Nanobody variants against an Actinomycetota nitroreductase

An arginine on a strand of this nitroreductase stands out at the binding site, within reach of all three CDRs of the nanobody. Around it lie helical alanines, neighboring strands and an arginine-bearing loop. All structures and binding outcomes described here are computed, and none has been measured.

Target sequence: MAYLKPPPLTRHVANPLAMRLGGRGVATLTVTGRRTGRPRKVPVIPVDIGEKHYLVSPYGESDWVRNLRAAGRGALSRKGHAENFNASEVPPEQREAIIARYRAVAGHSVDRCFAQMPAPADHPVFQVVRAGQTT

Starting nanobody: QWQLVESGGGLVQAGGSLRLSCTASGFIVSRNLTGWYRQTAGNEREWVAFINYQGRTNYADSVKGRFTISRDNAKNTVYLQMNSLKPEDTAVYYCATELFSRLFEWSWGQGTPVTVSS

Structure prediction before any mutation:
């Protein structure tokens, strides 16, 4: 179990607000596979609150979550641009606003996951910071 | 010019303990992802444990509760304390580091053999 399905952008008619050029769509996460040491790629939907950037798992303790937790770093790529990042897991008590933002961006494709697991503690959240930046 | 040097391997009876050490030169282990893999003949390397730059530890299911990874930043050294050893733990143990400056590229030690006799 990995993460949400892409939003309904596949209908070929993009809502300009949902497709805003600020990079709120699907990105590729590359993280070291802990078992092999080799890179593993998964689609994710990054979300922003102000200048802070986050990854949310709607499905809980997926392989990419475990790999990112183990490594503490990875790369995100979108539209041919890739950036390395450091990751810090967000404590459950600080996840509520981030999950709300994530659900607004990801849309109804993740609603069942959150209905089945409503507690924020069941949804790992990571803050990601570009390499060479300090927050 | 940087390297990883493992030590602490050997022969031990089942139920025994060993502590492996991995000392780095040329880079700082506390700024990188460092850990242990092991390999038996004819098989791919198997992950054992990681300690990351935040000090978070993670273990393969087969060693949880028996092995502990730790780090001494002053000595630039990572340890693997192996307790309750089983014959299945017999392998060559490799220290490995993924440098943040070169994600997805690993540096490996030469390996230290561990044999657990029944």
């Amino acid at each position: 179990m990995a993460y949400l399905k892409p939003p309904p952008l596949t209908r070929h008619v993009a809502n300009p607000l949902a497709m805003r050029l600020g990079g709120r769509g699907v990105a590729t996460l590359t993280v070291t596979g802990r078992r092999t040491g080799r890179p593993r790629k998964v689609p994710v939907i990054p979300v922003d609150i102000g200048e802070k950037h986050y990854l949310v798992s709607p499905y809980g303790e997926s392989d990419w979550v475990r790999n990112l937790r183990a490594a503490g770093r990875g790369a995100l790529s979108r539209k041919g641009h890739a950036e390395n990042f450091n990751a810090s897991e967000v404590p459950p008590e600080q996840r509520e606003a981030i999950i709300a933002r994530y659900r607004a961006v990801a849309g109804h494709s993740v609603d069942r996951c959150f209905a089945q697991m409503p507690a924020p503690a069941d949804h790992p959240v990571f803050q990601v910071v570009r390499a060479g930046q300090t927050t | 010019q940087w390297q990883l040097v493992e030590s602490g391997g050997g022969l031990v009876q089942a139920g025994g303990s060993l502590r492996l050490s991995c000392t780095a030169s040329g880079f700082i282990v506390s700024r990188n992802l460092t850990g242990w893999y092991r390999q038996t003949a004819g098989n791919e390397r198997e992950w054992v444990a990681f300690i990351n730059y935040q000090g978070r530890t993670n273990y393969a299911d087969s060693v949880k509760g028996r092995f502990t990874i730790s780090r001494d930043n002053a000595k630039n050294t990572v340890y693997l304390q192996m307790n309750s050893l089983k014959p299945e733990d017999t392998a060559v143990y490799y220290c490995a580091t993924e440098l943040f400056s070169r994600l997805f590229e690993w540096s490996w030690g030469q390996g230290t053999p561990v044999t657990v006799s029944s």

Numbering runs sequentially along each chain, not by an antibody scheme. Every swap is in the nanobody and is made on the template, meaning the best design so far.

1. N52T changes a CDR2 asparagine that hydrogen-bonds to the backbone of target A70 and rests against A71. The variant is predicted to bind worse. Its pose is uncertain, but threonine may be too short to reach that backbone.

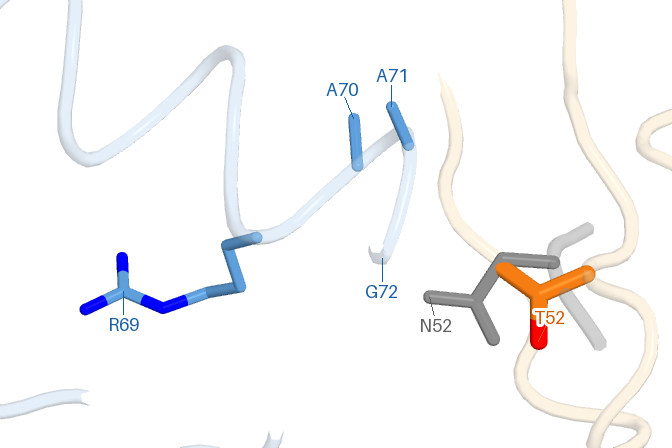
N52T near target R69, A70 and A71, with the old side chain gray, the new one orange and target residues blue. Each close-up shows one of several predicted models, with close polar atoms joined by dashes; the text counts only contacts that most of the models share.

2. N52I puts a hydrocarbon side chain in place of the same asparagine, beside target A70 and A71. The result is a predicted loss, with no dependable pose. Isoleucine cannot form a side-chain hydrogen bond, and the branching it shares with threonine may fit poorly.

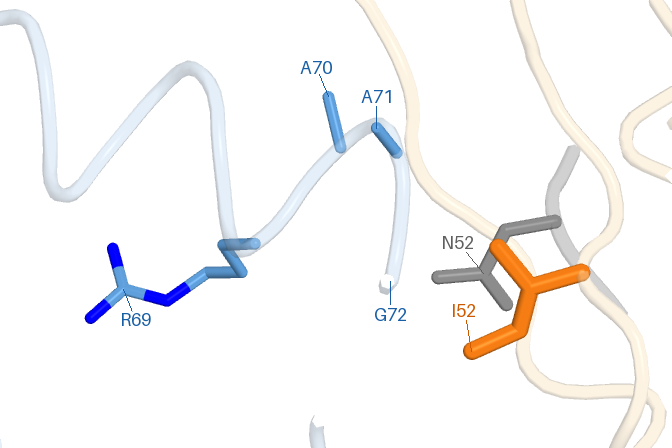
N52I beside target R69, A70, A71 and G72.

3. F100R replaces a CDR3 ring lying against target R73, N84, F85 and A131. The swap is computed to be favorable and enters the template. The new arginine only grazes target R73, and binder Y37 loses its packing against target T36. These reduced contacts do not explain the gain.

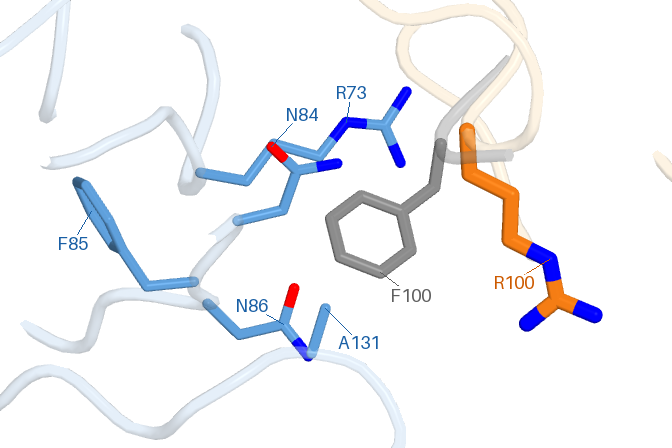
F100R with target R73, N84, F85 and A131.

4. N32Q+L33W+Y53D+L103M spans all three CDRs. Binder N32 brushes target R73, L33 meets target A71, and L103 covers target R73, G74 and N84. Binder Y53 hydrogen-bonds to the target backbone at G72 and A87 and touches G72, R73 and N86. The variant is predicted to bind far worse. It cannot be placed reliably; crowding by tryptophan or loss of the tyrosine ring could contribute.

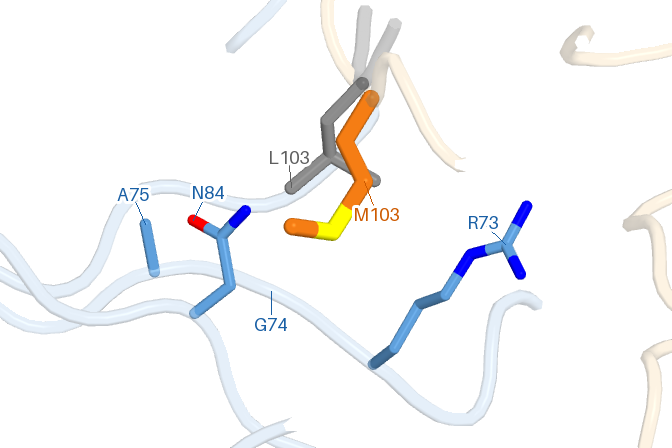
L103M, overlaid on the template's pose, near target R73, G74 and N84.

5. Y53G+Q54L+N58G+L103F alters binder Y53 and L103 again, along with Q54, which bonds to the backbone of target A87, and N58, which touches target A70. A large predicted loss follows. No trustworthy pose emerges, and although two glycines would strip CDR2 of contact surface, no single swap can be blamed.

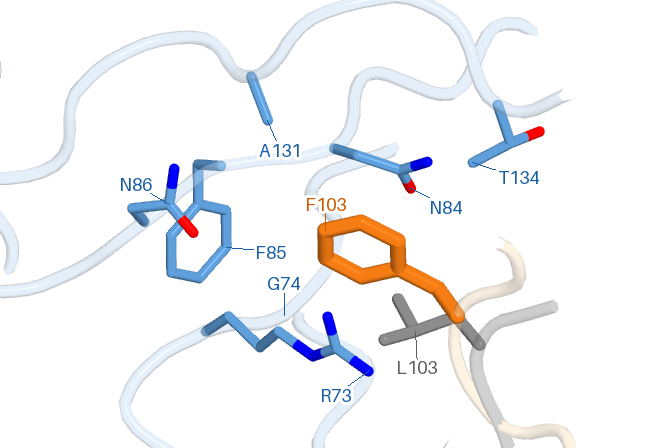
L103F among target R73, G74, N84 and F85.

6. I28T+R31L+Y53H+E98Q combines a swap of binder Y53 with three others. Binder I28 has no steady contact, R31 has a backbone hydrogen bond to target R73, and E98 has one too, besides bonding to and packing against target T32. Predicted to bind better, this variant becomes the template. Binder L31 keeps the backbone bond, Q98 keeps only the bond to target T32, and H53 rests on target G72 and R73 without the tyrosine's hydrogen bonds. Binder E44 gains a salt bridge to target R38, and N52 a bond to the backbone of target R69. These additions may offset the lost contacts, but the credit belongs to the set.

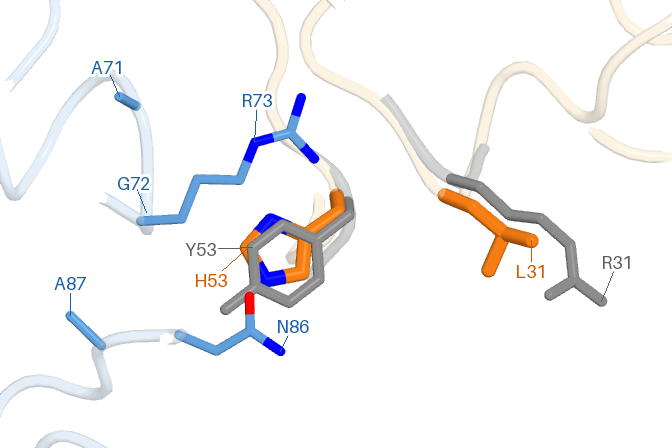
Y53H and R31L with target G72, R73, N86 and A87.

7. F104M exchanges the CDR3 ring that sits on target T30, V31, P39 and A75 for a flexible chain. The swap is computed to be unfavorable. Methionine reaches target G74 but leaves P39. Binder L33 and W47 gain contacts while L31, F50 and Q54 lose some, suggesting that the ring helps seat the whole nanobody.

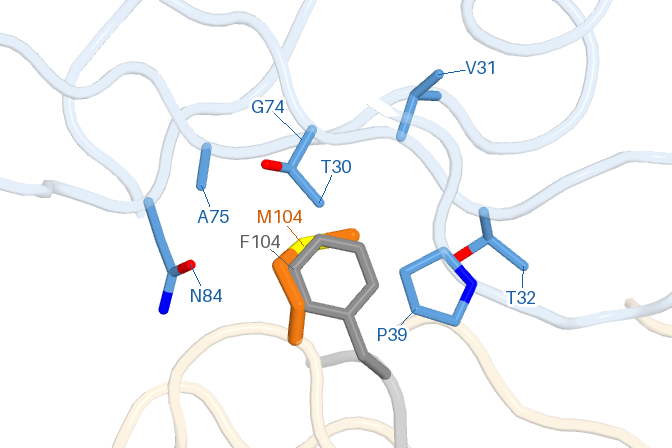
F104M against target T30, V31, P39 and A75.

8. Q98G removes the side chain that hydrogen-bonds to target T32. The predicted loss is large. Glycine makes only a backbone bond to target R73, so the missing T32 bond and a looser CDR3 are plausible causes.

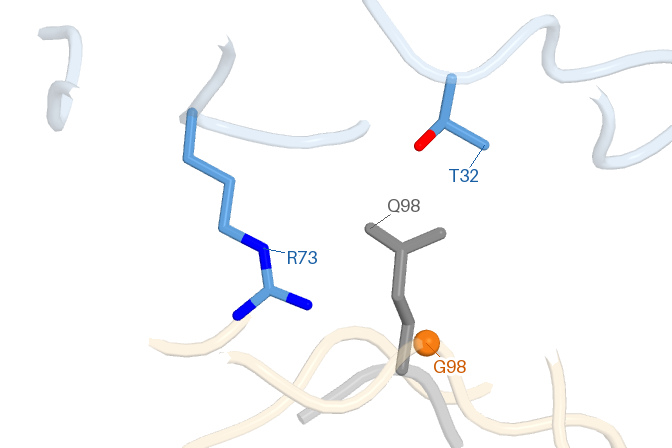
Q98G near target T32 and R73.

9. L31D puts an acid at a CDR1 position whose contact is a backbone hydrogen bond to target R73. This brings a predicted gain, and D31 joins the template. The bond persists, while binder E44 loses its salt bridge to target R38. No new contact accounts for the result, though aspartate may suit an exposed position near an arginine-rich surface.

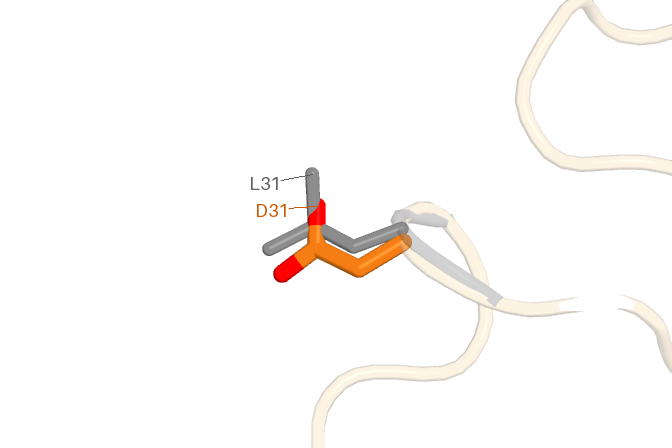
L31D, with no target residue close enough to be drawn.

10. N52Y+H53W+N58W+Q98L enlarges three CDR2 residues and makes position 98 nonpolar. Binder N52 bonds to the backbone of target R69 and A70, H53 touches target G72 and R73, N58 meets target A70, and Q98 bonds to target T32. The combination is computed to be strongly unfavorable. With no reliable pose, crowding and lost hydrogen bonds remain only likely explanations.

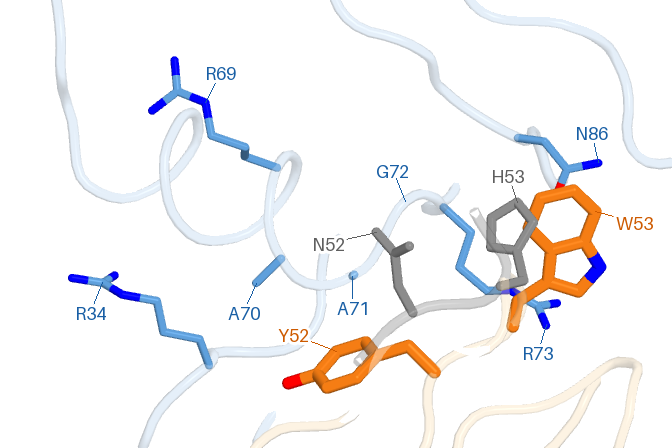
N52Y and H53W near target R69, A70, G72 and R73.

11. N32W+R56W+F104V+W106Y reaches across the site. Binder N32 skims target R73, and R56 lies against the like-charged target R69 while forming a salt bridge with target E89. Binder F104 covers target T30 to T32, P39 and A75, and W106 touches target T32 and G37, bonding to the latter's backbone. The variant is predicted to bind much worse. Its placement is unresolved, but shrinking two CDR3 aromatics and removing the salt bridge could each be costly.

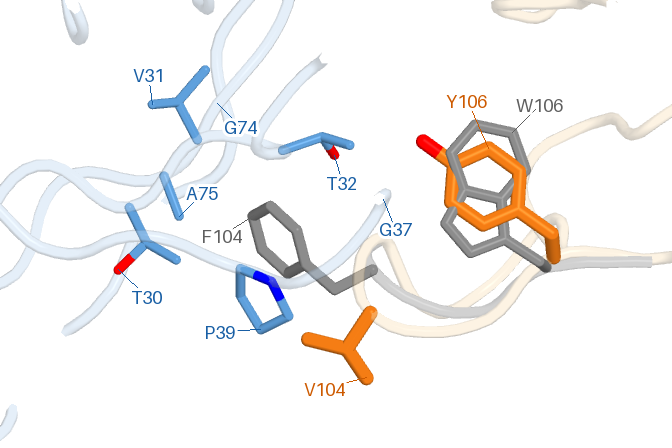
F104V and W106Y, overlaid on the template's pose, with target T30, T32, G37 and P39.

12. L33N turns the leucine resting on target A71 into a polar residue of similar size. The outcome is a large predicted loss. Asparagine bonds to the A71 backbone, but binder Y37 and F50 lose their contacts with target R34. The new bond apparently cannot replace leucine's fit.

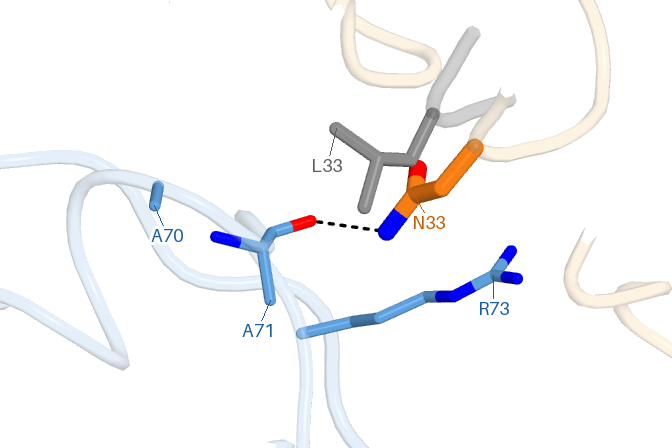
L33N beside target A70, A71 and R73.

13. D31H+N52F+R56D+N58Y changes binder D31, with its backbone bond to target R73, and three CDR2 residues that together engage target R69, A70, A71 and E89. The set is computed to be highly unfavorable and yields no credible pose. Two rings may crowd the helix, and binder D56 could repel target E89.

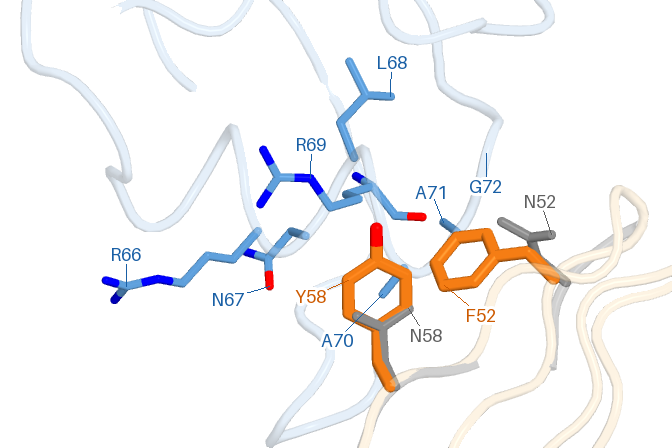
N52F and N58Y, overlaid on the template's pose, along target R69, A70 and A71.

14. D31S+Q98E+R100T+E105R redistributes charge. Binder D31 and R100 contact target R73, Q98 bonds to target T32, and E105 has no lasting partner. This variant is predicted to bind worse. Binder E98 keeps the T32 bond and adds a salt bridge to target R73, to which T100 also hydrogen-bonds. However, binder S31 scarcely reaches that arginine, N52 loses its bond to target R69, and F104 leaves target A75. Those losses may outweigh the added polar contacts.

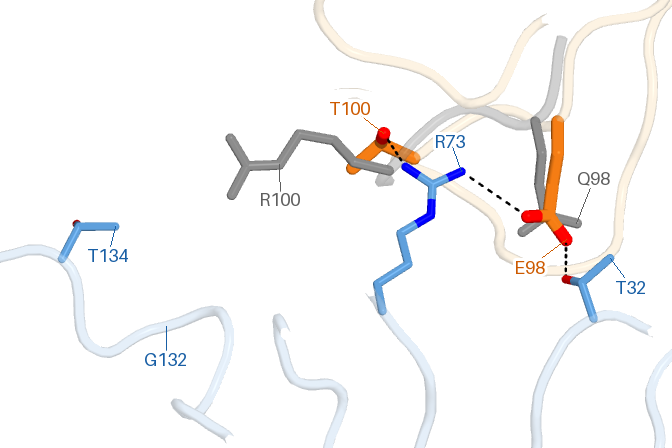
Q98E and R100T with target T32 and R73.

15. L33I shifts the branch point of the side chain that meets target A71. The swap carries a large predicted loss. Isoleucine touches target A71 and R73, but binder Y37 loses its bonds to the backbone of target R34 and G37, and binder F50 leaves target R34. Asparagine disturbs the same framework residues, which suggests that leucine's shape matters beyond its hydrophobicity.

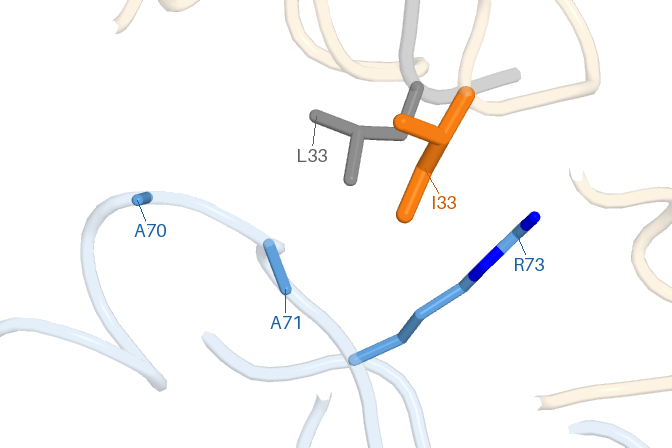
L33I next to target A70, A71 and R73.

16. N58G removes the CDR2 side chain lying against target A70. The variant is predicted to bind far worse. Glycine holds no steady contact, and probably leaves a gap while making the backbone more flexible.

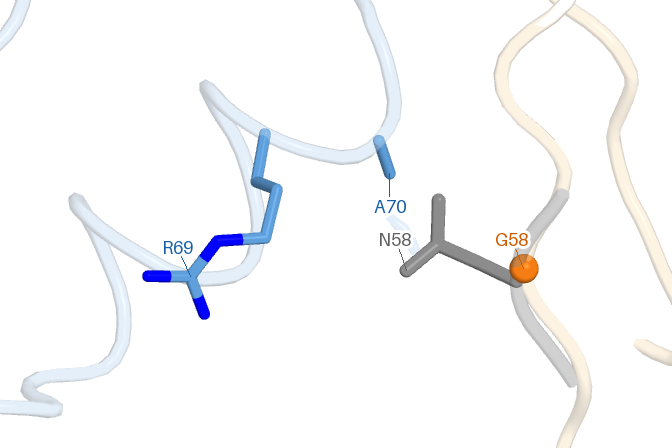
N58G near target R69 and A70.

17. R100H substitutes a ring for the arginine that rests on target R73 in the template. The swap is computed to be unfavorable. Histidine touches the same residue, so the contacts leave the difference unexplained.

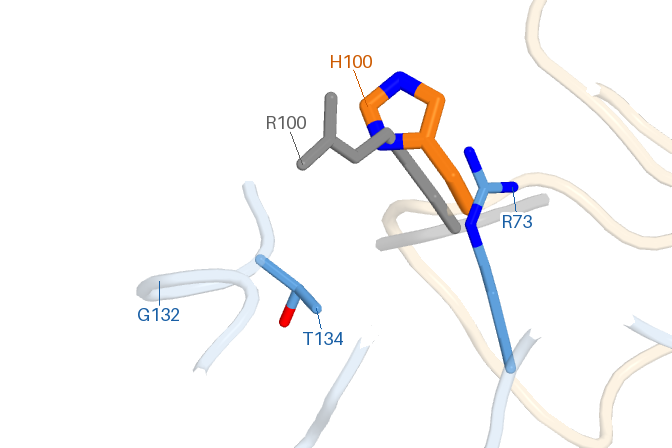
R100H with target R73, G132 and T134.

The best design overall is variant 9, which differs from the start by I28T+R31D+Y53H+E98Q+F100R. It is predicted to bind far better than the start, and its interface is modelled with moderate confidence.

Final nanobody: QWQLVESGGGLVQAGGSLRLSCTASGFTVSDNLTGWYRQTAGNEREWVAFINHQGRTNYADSVKGRFTISRDNAKNTVYLQMNSLKPEDTAVYYCATQLRSRLFEWSWGQGTPVTVSS

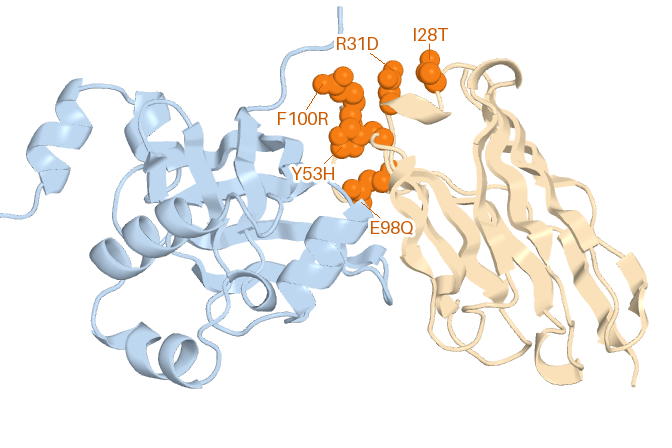
The whole final complex, with the target pale blue, the nanobody pale orange and side chains that differ from the start as orange spheres.

Against the target helix at R69 to A71, the predictions favor modest, closely fitting side chains: asparagine at binder positions 52 and 58, and leucine at 33. Around target T32 and P39, they favor a hydrogen-bonding side chain at 98, glutamine in the best design, and phenylalanine over methionine at 104. Toward target R73, they prefer aspartate to leucine at 31, and arginine to phenylalanine or histidine at 100, for reasons the contacts do not reveal.

Binder Y37, W47, F50 and W106 supply aromatic contacts to the target loop from R34 to G37, and binder H53, Q54, R56 and L103 complete the interface, though none of these is tested alone. The predictions argue against glycine at 58 or 98, beta-branched residues at 33 or 52, asparagine at 33, and, less certainly, several bulky rings in CDR2. An added hydrogen bond or salt bridge is not expected to help if established contacts elsewhere are lost with it.